# Designing a minibinder for a fungal kinesin light chain

A tyrosine, with a ring for packing and a hydroxyl for hydrogen bonding, stands out amid the leucines and methionines of this helical site. The target is a kinesin light chain from Sordariomyceta, possibly a single domain, and the binder has 92 residues. All structures and binding effects here are computed estimates that no experiment has checked.

Target sequence: MKLGADYPSMLISMANLASTYRNQGRWKDAEELEVQVMETSKMKLGVDHPSTLTSMANLALTFSNQGRWKDAEELQVQVMETRKTKLGADHPDTLTSMANLASTYRNQGQCKDAKELQVQVMETSKTERERDVFNAQRARGAPASRGACGVQKTI

Starting binder: DDDDDDDDEDEEILLRLMETPLRSMKKILEDVKPKDPELLRAALKAFKDFYRLLFPDDDDSNLDGLDPEAVYRRFKRQYERMKRRHRRRRRR

Predicted starting complex, target first:
Amino acid sequence: MKLGADYPSMLISMANLASTYRNQGRWKDAEELEVQVMETSKMKLGVDHPSTLTSMANLALTFSNQGRWKDAEELQVQVMETRKTKLGADHPDTLTSMANLASTYRNQGQCKDAKELQVQVMETSKTERERDVFNAQRARGAPASRGACGVQKTI
Amino acid sequence: DDDDDDDDEDEEILLRLMETPLRSMKKILEDVKPKDPELLRAALKAFKDFYRLLFPDDDDSNLDGLDPEAVYRRFKRQYERMKRRHRRRRRR
Repeated sequence: MKLGADYPSMLISMANLASTYRNQGRWKDAEELEVQVMETSKMKLGVDHPSTLTSMANLALTFSNQGRWKDAEELQVQVMETRKTKLGADHPDTLTSMANLASTYRNQGQCKDAKELQVQVMETSKTERERDVFNAQRARGAPASRGACGVQKTI
Repeated sequence: DDDDDDDDEDEEILLRLMETPLRSMKKILEDVKPKDPELLRAALKAFKDFYRLLFPDDDDSNLDGLDPEAVYRRFKRQYERMKRRHRRRRRR
């Protein structure tokens, strides 16, 4: 008898189940699985491992869906800073992390912090567009925010 | 015959990993199955994939014909066997 599963593959399966809970609005059930995924990933793969960062981002999304903005912010800051250091400020994953954190700041009423991050994302995305990396995904960037701070550019 | 080379922290970690899907599937079977068949189907798929990753050499790899409760019972049986073997090894 031999346990042949590697931890990243097993953790991905748990994360997929958690994602199914999230898609059905079962936030607490998703949170339970996502905490386990994150804690196991930190222990076995390390806090800087891409799988660990993804698990933290997923848990932050679950916290956001519960309106737990401070909990989401704590994780999103760690993910963004780590990705910035490991991948660079221009990396698409880093930009996604900055946009997610900006959204969390907006929902908390921290409009200045949200604006600063969103400006950075926009300026970096403009540079990548000049290299034909950026695509037209403006429809995806309109999540249901409470509108505490107002909204960035039109179009 | 009772001596594998997995008497270490990895076995404890794997046992803990199995507890979370087991608990989640039990909740789905008790709370959701009559109200949300899509969640049940998706969760069952993820659970079967997890089982196959953990026990690729298990002679009972055909889970597709089993209803959700039977899949849960099979996984729980494997978990309990592993837990008993692990506990005996640590006590002697």

Mutations are always in the binder. Each mutant is made from, and compared with, the template: the best design so far.

## 1. How do Leu39Phe, Ala46Leu and Phe50Pro fare?

The mutant is a poorer predicted binder. In the template, these helix 2 residues cover target Thr20, Tyr21 and Arg26 (Leu39), target Leu17 (Ala46) and target Met10 (Phe50). The mutant has no reliable pose, though proline plausibly disrupts the helix.

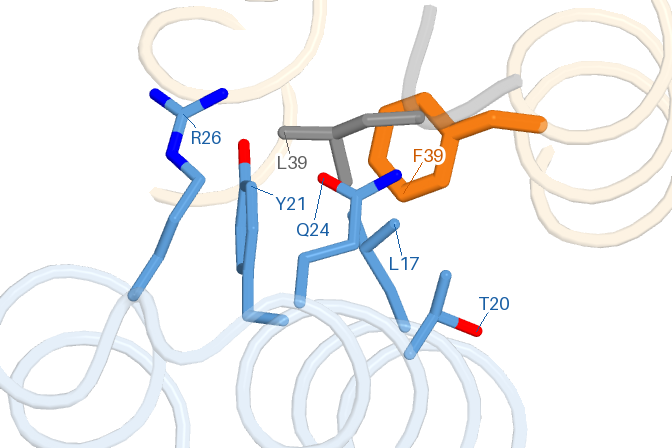
Leu39Phe near target Thr20, Tyr21 and Arg26, with the old side chain gray, the new one orange and target residues blue. Dashes in these pictures mark polar contacts in a single prediction; some don't hold up in repeat predictions, and the text doesn't count them.

## 2. What about Asp10Glu and Ala43Met?

They give a poorer predicted binder. Asp10, in helix 1, hydrogen-bonds to target Tyr7 and forms a salt bridge with target Lys44, while Ala43, in helix 2, grazes target Leu17. Glutamate's extra length may spoil that polar pairing, but the pose is too uncertain to tell.

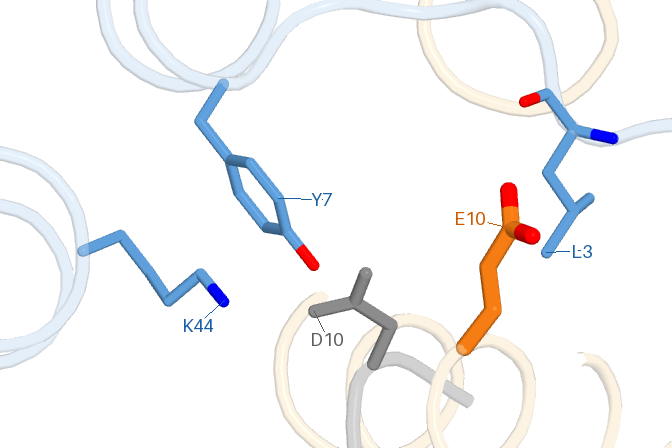
Asp10Glu, laid onto the template's pose, near target Tyr7 and Lys44.

## 3. What follows from Leu14Met and Ala42Leu?

A poorer predicted binder results. Leu14, in helix 1, nestles against target Leu3, Tyr7 and Met10; Ala42, in helix 2, meets target Thr20. Both replacements are hydrophobic, yet no dependable pose emerges to explain the loss.

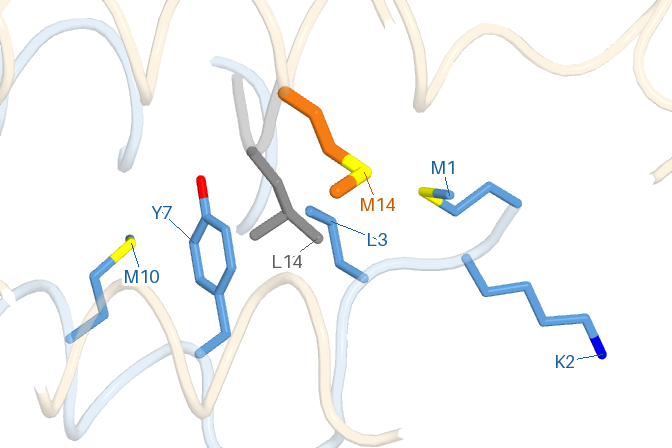
Leu14Met near target Leu3, Tyr7 and Met10.

## 4. How do Ile28Tyr, Leu53Ala and Leu54Phe perform?

This is a far better predicted binder and becomes the template. In helix 1, Ile28 only brushes target Tyr21, whereas Tyr28 lies against target Tyr21, Gln24 and Arg26 and hydrogen-bonds to that glutamine. In helix 2, Ala53 gives up target Ser9, and Phe54 extends from target Met10 to Met14.

The pose shifts, pairing binder Asp31 with target Arg26. Broader aromatic coverage probably helps, though no mutation is tested alone.

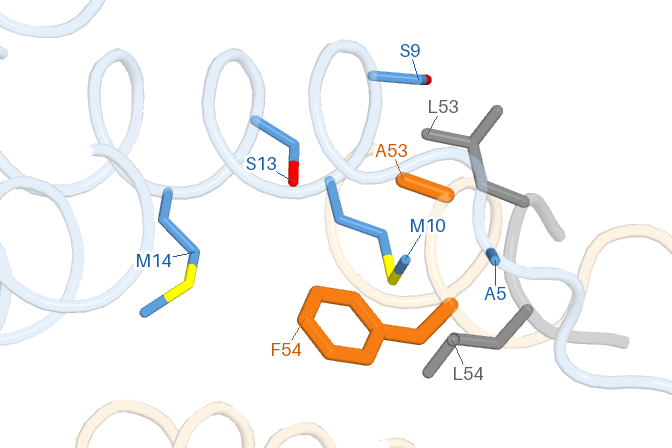
Leu54Phe and Leu53Ala near target Ser9, Met10 and Met14.

## 5. What do Leu17Phe and Pro21Met do?

They make a poorer predicted binder. In helix 1, Phe17 keeps leucine's partners, target Leu11, Met14, Gln36 and Thr40, and adds target Met10. Binder Met21 trades target Leu33 for Leu17, and binder Thr20 also leaves target Leu33. The added bulk may disturb the helix's seating.

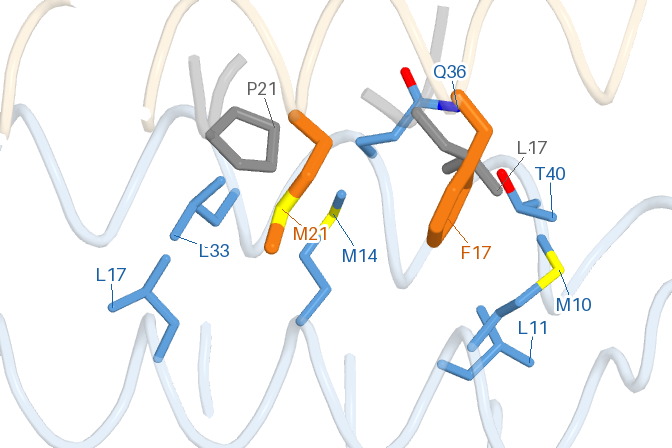
Leu17Phe and Pro21Met near target Met10, Met14, Leu17 and Leu33.

## 6. What happens with Arg16Gln, Leu17Phe and Phe55Tyr?

This combination is a poorer predicted binder. Gln16 in helix 1 still skims target Gln36, and Tyr55 in a loop still meets target Met1. Phe17 gains target Met10 and Val37 but loses Thr40, while binder Phe54 leaves target Met14. Both Phe17 mutants lose ground, suggesting that leucine fits better.

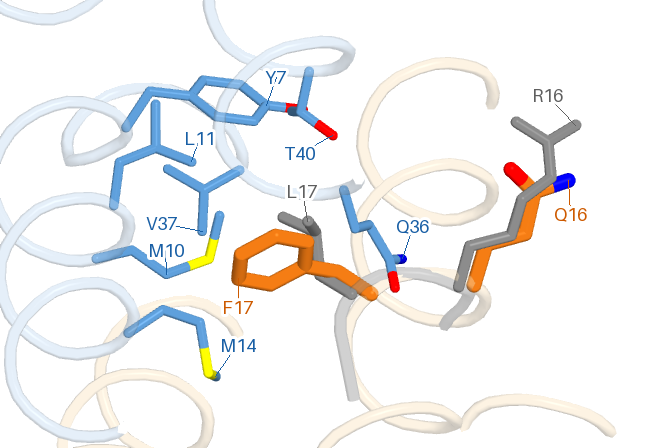
Leu17Phe and Arg16Gln near target Met10, Gln36, Val37 and Thr40.

## 7. Where do Pro21Ile and Ser24Trp lead?

They lead to a poorer predicted binder. In helix 1, Ile21 keeps target Met14 but loses Leu33. Trp24 spreads over target Leu17, Tyr21 and Leu33, sacrificing serine's hydrogen bond to that tyrosine. The pose moves and binder Asp10 loses its bond to target Tyr7, perhaps because tryptophan wedges the helix away.

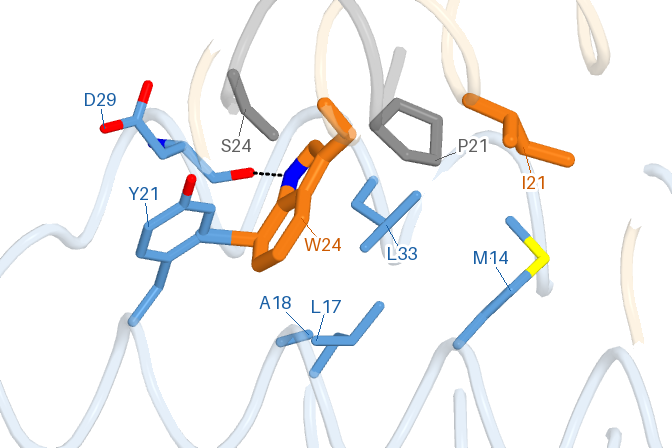
Ser24Trp and Pro21Ile near target Met14, Leu17, Tyr21 and Leu33.

## 8. How do Lys27His, Phe47Tyr and Gln78Trp compare?

The result is a poorer predicted binder. Tyr47 in helix 2 swaps packing against target Tyr21 for a hydrogen bond, and Trp78 in helix 3 settles onto target Met1. In helix 1, the shorter, mostly neutral His27 loses lysine's salt bridge to target Asp29, which may outweigh those additions.

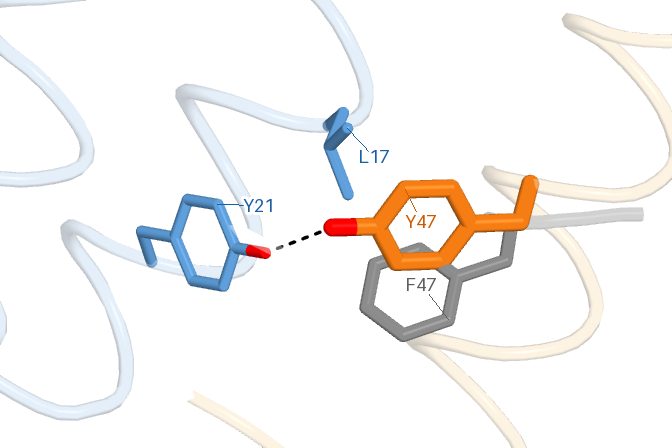
Phe47Tyr near target Leu17 and Tyr21.

## 9. What comes of Ala43Met and Met82Tyr?

The pair yields a far better predicted binder, the new template. Ala43 scarcely reaches target Thr20, but flexible Met43 rests on target Thr20 and Tyr21. In helix 3, Tyr82 firms up a marginal contact with target Leu3, which binder Met18 now also meets.

Both mutations seem to fill loose spots. Ala43Met also appears in mutant 2, so that loss may reflect Asp10Glu or the earlier template.

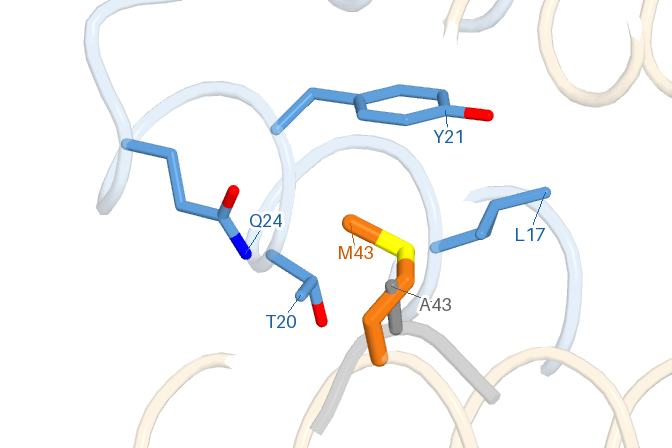
Ala43Met near target Thr20 and Tyr21.

## 10. What about Lys27Val, Tyr28Glu and Phe47Tyr?

The mutant is a far poorer predicted binder. Val27 loses the salt bridge to target Asp29. Glu28 forms one with target Arg26 but abandons target Tyr21, while Tyr47 stays on target Leu17. The pose shifts and helix 1 loses contacts with target Tyr7, so the new charge pair seems inadequate compensation.

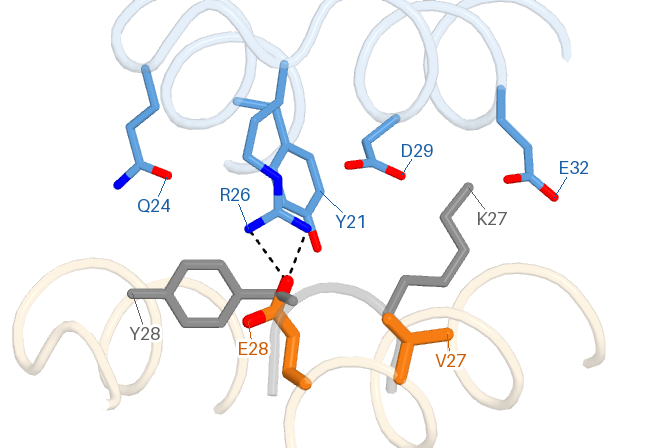
Tyr28Glu and Lys27Val near target Tyr21, Arg26 and Asp29.

## 11. How do Glu9Leu, Ala46Leu and Phe54Tyr fare?

A far poorer predicted binder emerges. In the template, Glu9 of helix 1 grazes target Met43, Ala46 meets target Leu17, and Phe54 sits among target Leu3, Met10 and Met14. Crowding at 46 or a buried hydroxyl at 54 could be responsible, but no trustworthy pose settles it.

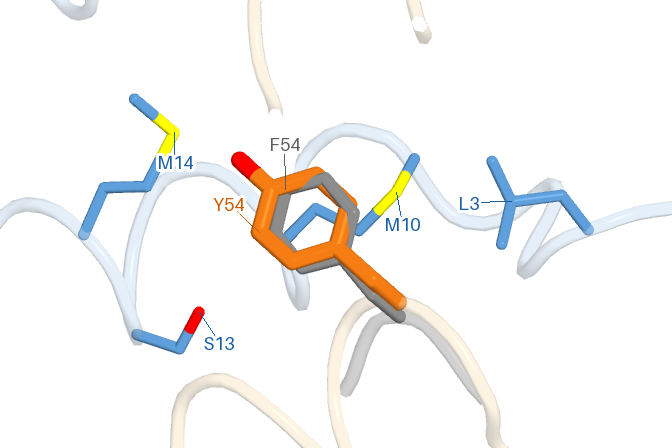
Phe54Tyr, laid onto the template's pose, near target Leu3, Met10 and Met14.

## 12. What do Asp10Ser, Leu14Met and Met43Tyr do?

Together they make a far poorer predicted binder. Met14 keeps leucine's partners, and Tyr43 adds target Leu17 and a hydrogen bond to target Gln24. However, short, neutral Ser10 loses the bonds to target Tyr7 and Lys44, and binder Ser24 loses a hydrogen bond to target Tyr21. These polar losses probably dominate.

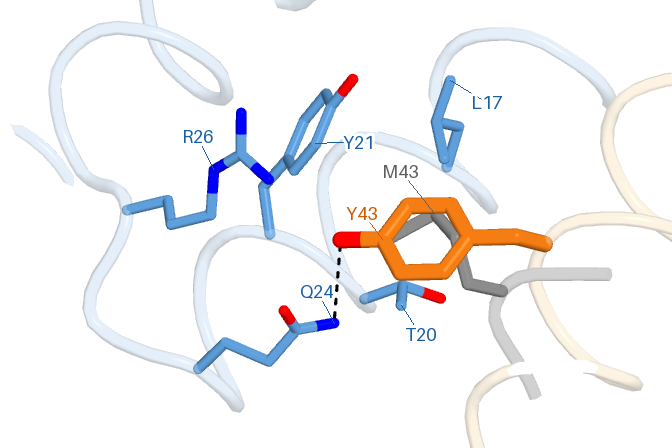
Met43Tyr near target Leu17, Thr20, Tyr21 and Gln24.

## 13. What follows from Arg16Gly, Arg23Tyr and Asp31Tyr?

This is a far poorer predicted binder. The mutations remove the salt bridges from Arg23 in helix 1 to target Glu32 and from loop residue Asp31 to target Arg26. Glycine, replacing an arginine that skims target Gln36, may also loosen helix 1. The model finds no convincing pose.

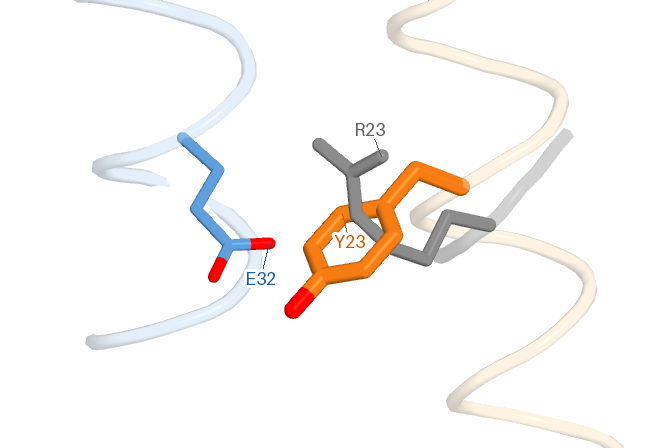
Arg23Tyr near target Glu32.

## 14. How do Leu14Glu, Phe54Leu and Phe55Trp perform?

They produce a far poorer predicted binder. Glu14 loses target Tyr7 and Met10, Leu54 loses target Met14 and the backbone hydrogen bond to target Gly4, and Trp55 largely slips off target Leu3. A charge and a smaller side chain likely suit this hydrophobic patch badly.

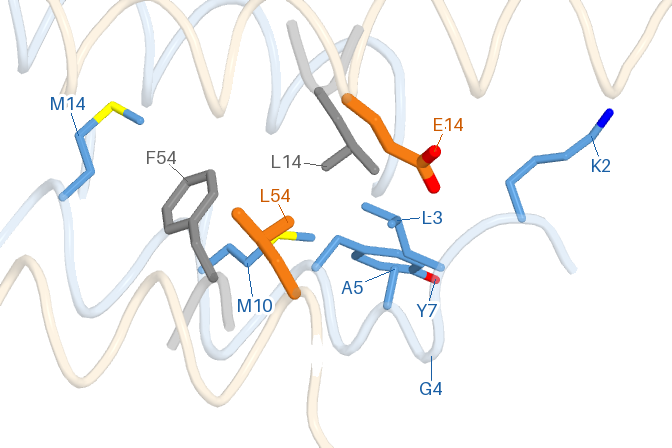
Phe54Leu and Leu14Glu near target Leu3, Gly4, Tyr7, Met10 and Met14.

## 15. Where do Leu14Met, Leu17Asn and Phe50Ser lead?

The outcome is a far poorer predicted binder. Asn17 leaves target Tyr7, Leu11, Met14 and Thr40 for Gln36, and Ser50 moves from target Met14 to Met10. The pose shifts, pulling binder Met14 off target Tyr7 and Met10 and breaking binder Asp10's bonds. Small polar residues apparently cannot replace this hydrophobic packing.

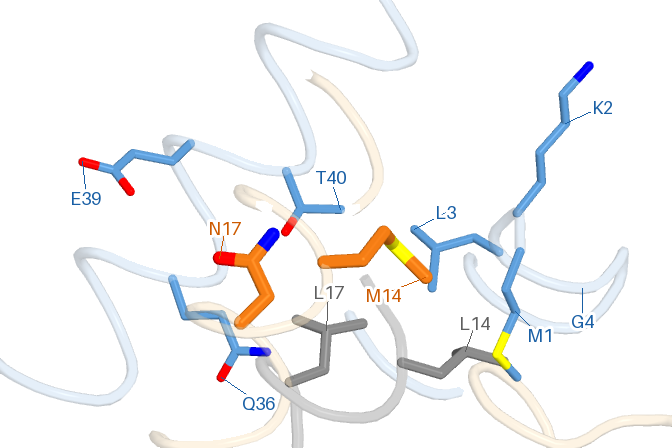
Leu17Asn and Leu14Met near target Lys2, Leu3, Gln36 and Thr40.

## 16. What happens with Pro21Phe, Lys27Pro and Leu39Val?

These give a far poorer predicted binder. Phe21 exchanges target Met14 and Leu33 for Leu17, while Val39 stays against target Gln24. Pro27 forfeits the salt bridge to target Asp29 and may bend helix 1, which loses hydrogen bonds to target Tyr7 and Tyr21.

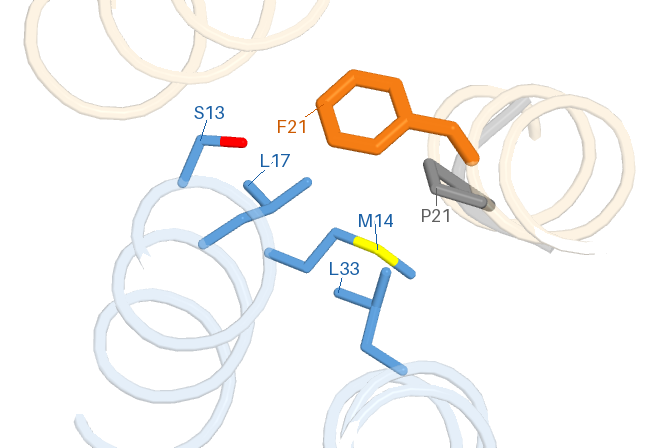
Pro21Phe near target Met14, Leu17 and Leu33.

## 17. How do Met25Tyr, Tyr28Gln and Ala53Ile compare?

The mutant is a far poorer predicted binder. Gln28 keeps tyrosine's partners and adds hydrogen bonds to target Arg26 and Asp29, and Ile53 presses more closely on target Ser9, Met10 and Ser13. In helix 1, Tyr25 and Ser24 lose backbone hydrogen bonds to target Tyr21. With gains and losses mixed, the contacts do not explain so large a drop.

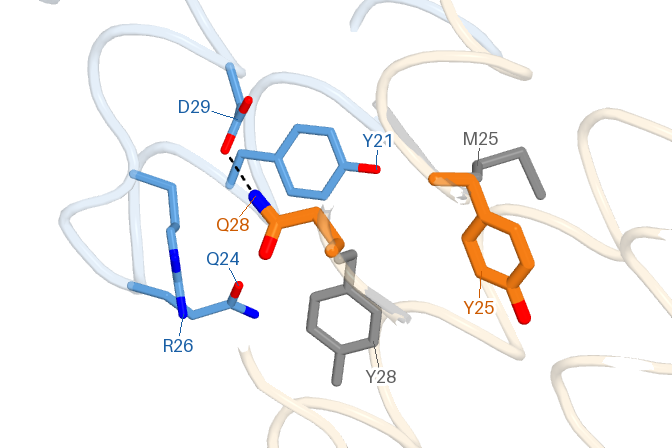
Tyr28Gln and Met25Tyr near target Tyr21, Arg26 and Asp29.

## 18. What comes of Lys27Arg, Leu39Gln and Arg85Glu?

This is a better predicted binder and becomes the template. Arg27 pairs with both target Asp29 and Glu32, where lysine reaches only the aspartate. Gln39 stays against target Gln24 and adds a hydrogen bond involving the backbone. Glu85, in helix 3, brushes target Met1, where arginine has no steady contact. Binder Thr20 also gains a hydrogen bond to target Gln36. The richer polar network plausibly explains the gain.

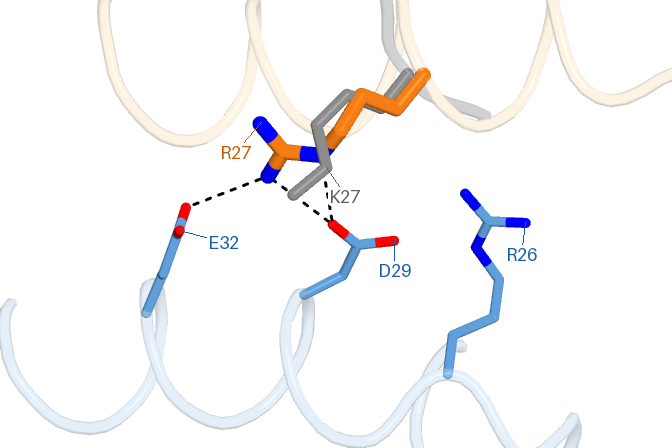
Lys27Arg near target Arg26, Asp29 and Glu32.

## What this target wants from a binder

Mutant 18 is the best overall, a far better predicted binder than the start, with a confidently modelled interface. It carries Lys27Arg, Ile28Tyr, Leu39Gln, Ala43Met, Leu53Ala, Leu54Phe, Met82Tyr and Arg85Glu.

Final binder: DDDDDDDDEDEEILLRLMETPLRSMKRYLEDVKPKDPEQLRAMLKAFKDFYRAFFPDDDDSNLDGLDPEAVYRRFKRQYERYKREHRRRRRR

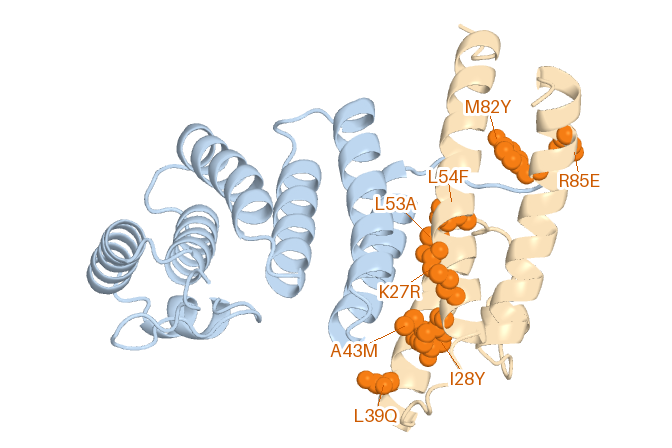
The final complex, with the target pale blue, the binder pale orange and side chains that differ from the start as orange spheres.

The predictions favor hydrophobic cover for target Leu3, Tyr7, Met10 and Met14: leucine at binder positions 14 and 17, compact proline at 21, and aromatics at 50, 54 and 82. Around target Tyr21, they favor a small hydrogen-bonding serine at 24, tyrosine at 28 and methionine at 43.

At the rim, they favor complementary polar groups: binder Asp10 for target Tyr7 and Lys44, Arg27 for target Asp29 and Glu32, Asp31 for target Arg26, and Gln39 for target Gln24.

Because the mutations come in groups, these preferences are inferences. The predictions disfavor added bulk at binder positions 17, 21, 24 and 46, polar residues in the hydrophobic patch, new prolines within helices, and loss of the charges at 10 and 27.